A nanobody against a Salmonella enterica integrase/recombinase

The starting design is a 126-residue nanobody that sets its CDR2 and CDR3 loops against an integrase/recombinase from Salmonella enterica.

Target sequence: MKANPAKGVSAPKAPRHLPKNIDVDDVNRLLDIDLNDPLAVRDRAMLEVMYGAGLRLSELVGLDIKHLDLDTGEVWVMGKGSKERRLPIGRNAVTWIEHWLDLRGLFASDEEALFLSKLGKRIFRA

Starting design: QVQLVESGGGSVQAGGSLRLSCAASGNTFSIYTIGWFRQAPGKEREGVAALRLRHRIPYYADSVKGRFTVSLDNAKNTVYLQMNSLKPEDTALYYCAASPRNSFTLYLDPDFYAYWGQGTQVTVSA

Computed backbone of the complex, before any changes:
């Protein structure tokens, strides 16, 4: 039962001697399968951004497409006093955002939120 | 080395439509975004619309939302600006521009763009 510790996120490449016997082929297969499931791709991108930039969930949910600077690997987040902060997100997050943006149009075409629910609205809206 | 050629400008009466074309050639693999700008006599150049090519994500200045539409024809390496419900204040020299930067945060900023066309005139009479 020693699966990867986070949904949609690959575990570190530490060696394993567990009964589950997770190997390189299994990790590669998980990465490939994630590209065919739009919500899994979304969830992976969300996790990479949240951990990469150290975001609170409310900040992650509040991201719009216009907050992305994938050239520098940063996101703009609204801080205290309505002051924007530019936070690094890392290469993995950029990769998974690109994958998500390839699929995002299946859910909405004119929504500004970066991360959408399956109903095409800002994720986690009540 | 990217060359951009605008076409489709002309004169129309208010309420009319025009479609501008921006044909790109050269090293187009390096281009993430095509933007449209305009400059009226005695005024500063202003961003009108932009299209993130890979994801087909458009952005529009508030003054043209709902009237202008940007689109891509991949087979022709051409971005179109469909301009409907034209007003005399839309009269300007229109430029397309291309950016090798992978960002959404600056897409109506002229400094974001590295390559520029020579412009095509649009004149809207009352």
């Amino acid at each position: 039962m020693k699966a990867n510790p986070a949904k949609g996120v690959s575990a570190p490449k530490a060696p394993r001697h567990l009964p589950k016997n997770i190997d390189v082929d299994d990790v590669n297969r998980l990465l490939d399968i994630d590209l065919n499931d739009p919500l899994a791709v979304r969830d992976r991108a969300m996790l990479e951004v949240m951990y990469g930039a150290g975001l609170r969930l409310s900040e992650l949910v509040g991201l719009d497409i216009k907050h992305l600077d994938l050239d520098t690997g940063e996101v703009w987040v609204m801080g205290k006093g309505s002051k924007e902060r530019r936070l690094p997100i890392g290469r993995n997050a950029v990769t998974w955002i690109e994958h998500w943006l390839d699929l995002r149009g299946l859910f909405a075409s004119d929504e500004e939120a970066l991360f959408l629910s399956k109903l095409g609205k800002r994720i986690f809206r009540a | 080395q990217v060359q951009l050629v605008e076409s489709g400008g002309g004169s129309v009466q208010a309420g009319g439509s025009l479609r501008l074309s921006c044909a790109a050639s050269g090293n187009t693999f390096s281009i993430y975004t095509i933007g449209w700008f305009r400059q009226a006599p005695g005024k500063e150049r202003e961003g009108v619309a932009a299209l993130r090519l890979r994801h087909r994500i458009p952005y529009y200045a508030d003054s043209v939302k709902g009237r202008f539409t940007v689109s891509l024809d991949n087979a022709k390496n051409t971005v179109y600006l469909q301009m409907n419900s034209l007003k005399p204040e839309d009269t300007a020299l229109y430029y397309c521009a291309a950016s090798p930067r992978n960002s959404f945060t600056l897409y109506l900023d002229p400094d974001f763009y590295a390559y520029w066309g020579q412009g095509t005139q649009v004149t809207v009479s009352a």

Numbering is sequential along each chain, without an antibody scheme. Every structure and binding effect here is computed rather than measured.

In CDR2, R52, R54 and H55 engage an acidic patch formed by target E98 and D102, while I57 rests on target I65 and L101. In CDR3, N102 and F104 form backbone hydrogen bonds with the target's L68–D71 loop, and the F104 ring lies among target I65, L68 and L101. Binder R101 pairs with target D71, S103 touches target D69, and T105 meets target H67, L68 and W76.

1. T105I+Y107R is a large predicted gain for binding. Like the threonine, I105 touches target L68 and W76, but it trades target H67 for D69. Binder position 107 only grazes the target before and after, and the R101 salt bridge to target D71 is lost. A nonpolar side chain plausibly suits leucine and tryptophan neighbours better, though this step isolates neither edit. Both enter the parent sequence, the best design so far.

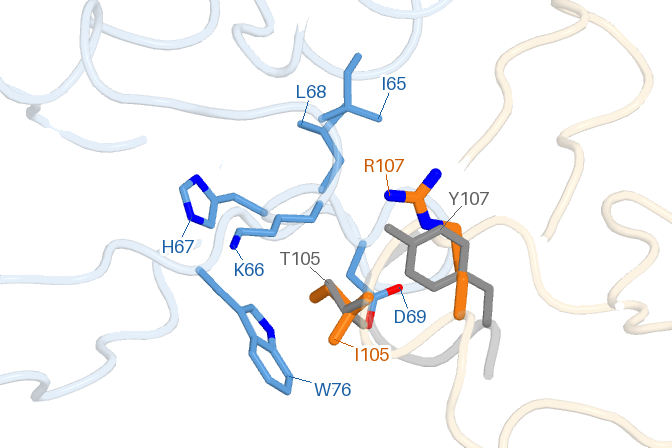
T105I+Y107R beside target I65, K66, H67, L68, D69 and W76, with old side chains gray, new ones orange and target residues blue. Each close-up shows one of several predicted models, with close polar atoms joined by dashes; a bond that most other predictions lack is treated as absent in the text.

2. Think of T28V+S103T as a severe downgrade to predicted binding. In the parent sequence, T28 of CDR1 has no lasting target contact, whereas S103 hydrogen-bonds to target D69 and the L68 backbone. The variant cannot be placed reliably, so its contacts are unknown and the blame cannot be divided.

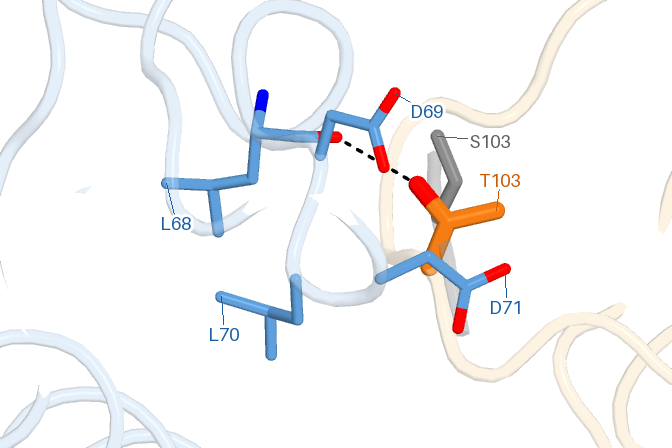
S103T near target L68, D69, L70 and D71.

3. In mutant N102A+S103L, predicted binding is greatly diminished. No dependable pose emerges. Alanine lacks the amide through which N102 bonds to target E98, and leucine puts bulk where the small S103 hydroxyl meets target L68 and D69. Either change could disturb the close pairing of the two backbones.

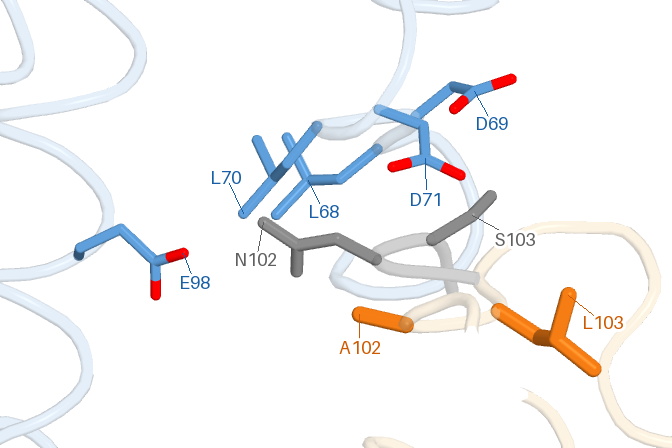
N102A+S103L laid onto the earlier design's pose, with target L68, D69, L70, D71 and E98.

4. It is S103T alone that comes next: predicted binding worsens. Threonine still touches target D69 and bonds to the L68 backbone, but loses the hydrogen bond to D69. Since both residues carry a hydroxyl, the likely difficulty is the extra methyl group branching beside the binder's backbone.

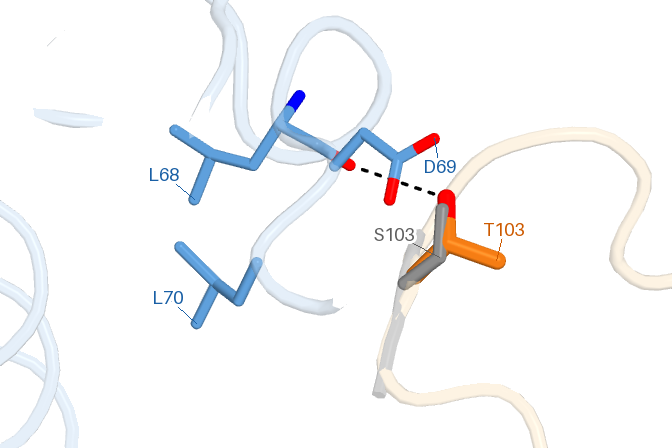
S103T against target L68, D69 and L70.

5. L106R is a gain for modelled binding. Leucine has no regular partner, while arginine reaches target W76. Its long chain and flat, charged tip can lie against an aromatic ring, which may explain the benefit. Binder S103 loses its hydrogen bond to target D69, so that bond appears dispensable. L106R joins the parent sequence.

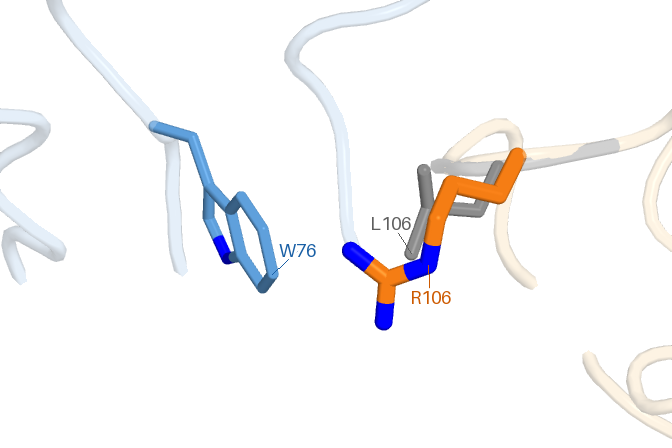
L106R beside target W76.

6. Think of F104L as a major downgrade to computed binding. Leucine keeps the backbone bond and the contacts with target I65 and L68, but no longer reaches target L101. Binder R106 also leaves target W76, while R101 regains its salt bridge to target D71. The smaller side chain probably underfills this hydrophobic patch.

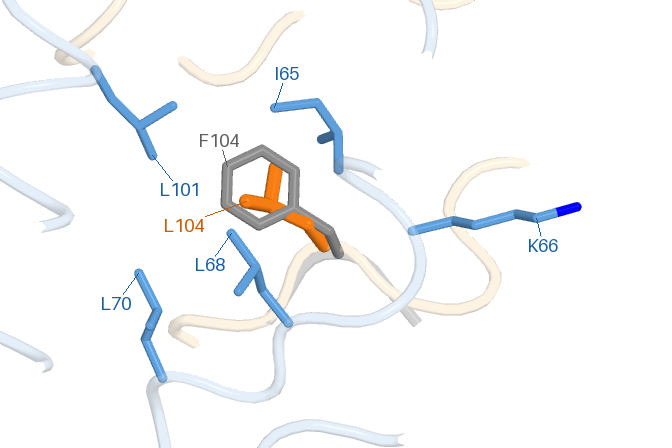
F104L among target I65, K66, L68, L70 and L101.

7. In mutant F29S+S103T, expected binding is sharply diminished. Binder position 29 has no persistent contact in either form. T103 adds hydrogen bonds to target L68 and D69, but N102 loses a backbone bond to target D71 and R106 parts from target W76. Local hydrogen bonds may thus come at a cost to neighbouring residues.

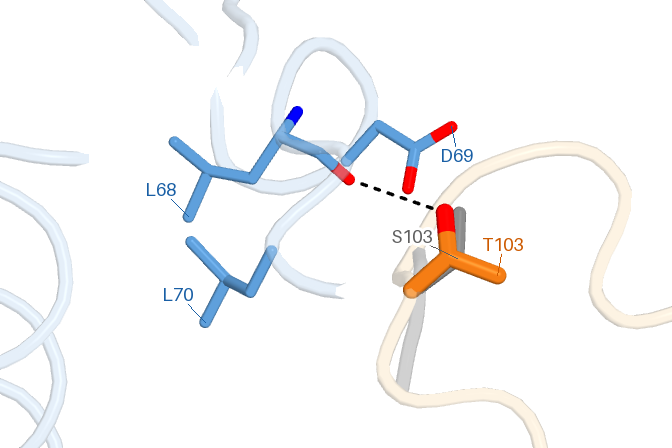
S103T with target L68, D69 and L70.

8. With P100L, predicted binding holds. Neither proline nor leucine engages the target from this CDR3 position, and binder H55 loses its hydrogen bond to target E98 with little apparent cost. The parent sequence keeps proline.

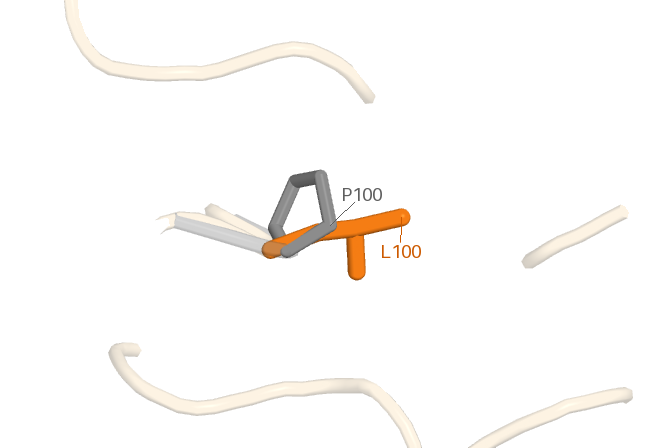
P100L, with no target residue close enough to be drawn.

9. F104I is a heavy loss for predicted binding. Phenylalanine spans target I65, L68 and L101, whereas the variant has no trustworthy placement. Leucine and isoleucine both fare badly, which suggests that this site needs the ring's reach and flat shape as well as its hydrophobicity.

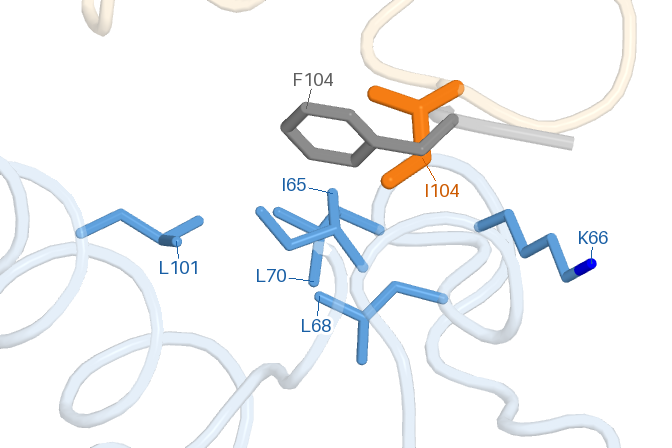
F104I with target I65, K66, L68, L70 and L101.

10. Think of S103T+F112P as a steep downgrade to modelled binding. The nanobody shifts, and T103 merely brushes target L70 where serine rested on target D69. Binder I57 loses target I65, N102 loses a backbone bond to target D71, and R106 loses target W76. Binder position 112 makes no regular contact either way, but proline might reshape CDR3 and compound the threonine's cost.

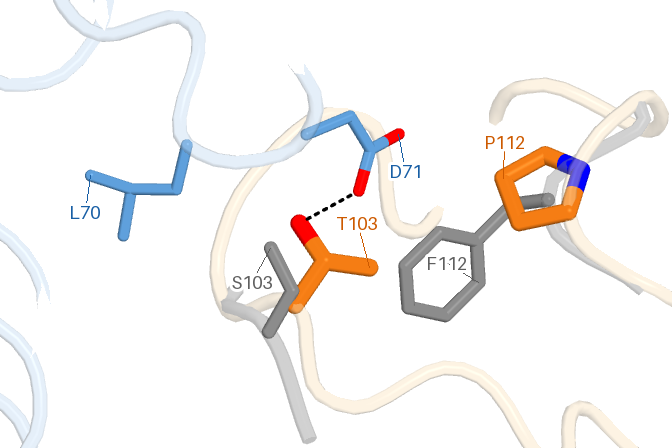
S103T+F112P near target L70 and D71, with the old binder laid onto the new pose.

11. In mutant S103T+A114D, computed binding is diminished. Neither alanine nor aspartate at binder position 114 holds a target contact. T103 again bonds to target L68 and D69 while R106 leaves target W76. The decline resembles that of S103T alone, so A114D shows no clear effect.

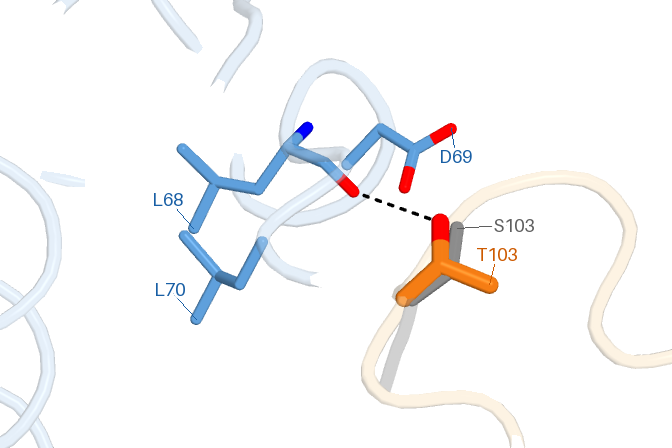
S103T next to target L68, D69 and L70.

12. With I57V+R107Q, predicted binding worsens greatly. Valine, one carbon shorter, keeps target I65 but loses target L101. Glutamine gives up arginine's faint touch on target I65 and K66, and binder R101 gains a salt bridge to target D69. Reduced hydrophobic packing is a plausible cause, though the edits are not separated.

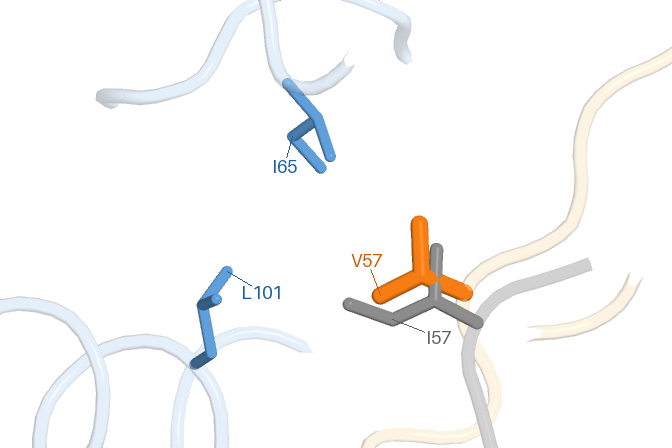
I57V beside target I65 and L101.

13. I57T+R107T is a large loss for expected binding. T57 only skims target I65, and T107 has no lasting partner. New contacts from binder R54, R101 and F104 to target E98, D69 and L70, respectively, do not compensate. As in step 12, a shorter residue at binder position 57, now polar too, seems to cover the hydrophobic patch poorly.

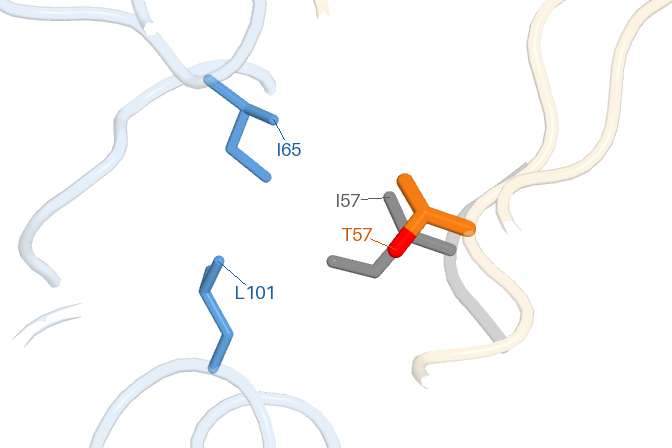
I57T beside target I65 and L101.

14. Think of F29S+R52H as an upgrade to predicted binding. Binder position 29 stays out of contact, and H52 gives up arginine's salt bridge to target E98. Binder R54 and H55 now lean on that glutamate, although H55 loses its packing against target D102 and N102 loses a backbone bond to target D71. Crowding of positive charges in CDR2 may be eased, but the contacts do not clearly explain the gain. Both edits enter the parent sequence.

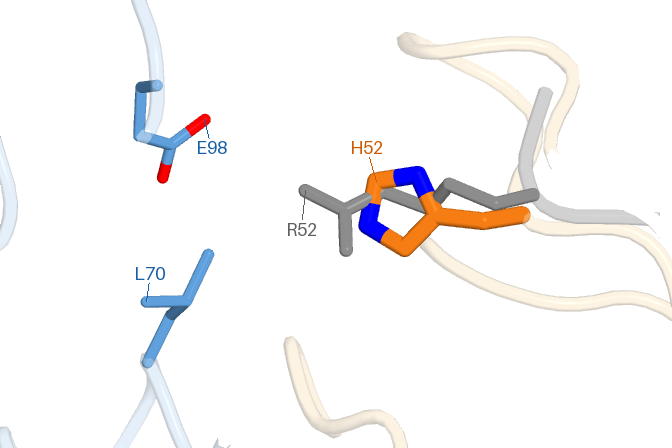
R52H near target L70 and E98.

15. In mutant R107Y, modelled binding is preserved. Restoring tyrosine removes a glancing contact with target I65 and K66. Binder F104 picks up target K66, and N102 trades packing on target D71 for a backbone bond. This tolerance hints that T105I drives step 1 and that position 57 drives steps 12 and 13. The parent sequence keeps arginine.

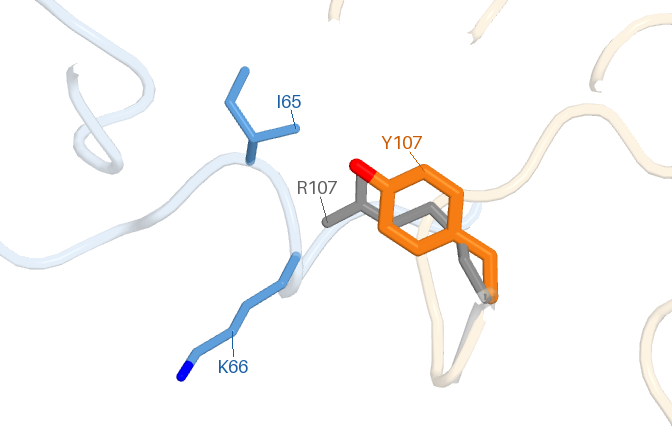
R107Y near target I65 and K66.

The best design comes from step 14 and carries F29S+R52H+T105I+L106R+Y107R. It is predicted to bind far better than the start, with a confidently modelled interface.

Final design: QVQLVESGGGSVQAGGSLRLSCAASGNTSSIYTIGWFRQAPGKEREGVAALHLRHRIPYYADSVKGRFTVSLDNAKNTVYLQMNSLKPEDTALYYCAASPRNSFIRRLDPDFYAYWGQGTQVTVSA

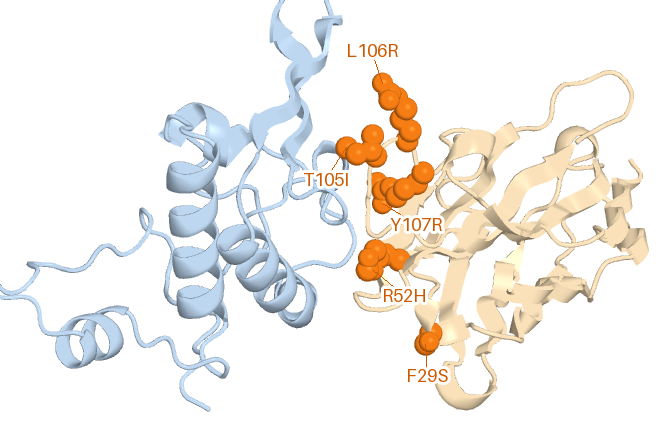
The whole final complex, with the target pale blue, the binder pale orange and side chains that differ from the start as orange spheres.

The predictions favor a binder that covers target I65, L68 and L101 with an aromatic F104 and a full-length I57, and places nonpolar I105 against target L68 and W76. Arginine is preferred to leucine at binder position 106, although its contact with target W76 is not a firm feature of the final interface. Along the target's L68–D71 loop, they favor backbone pairing through N102 and F104, with a small, unbranched S103 between them. Target E98 and D102 are served by charged or hydrogen-bonding partners, here R54 and H55, without need for arginine at binder position 52. The binder changes to avoid are an aliphatic replacement for F104, threonine at 103 and, on the evidence of paired edits, shortening I57 or replacing N102 and S103 with nonpolar residues.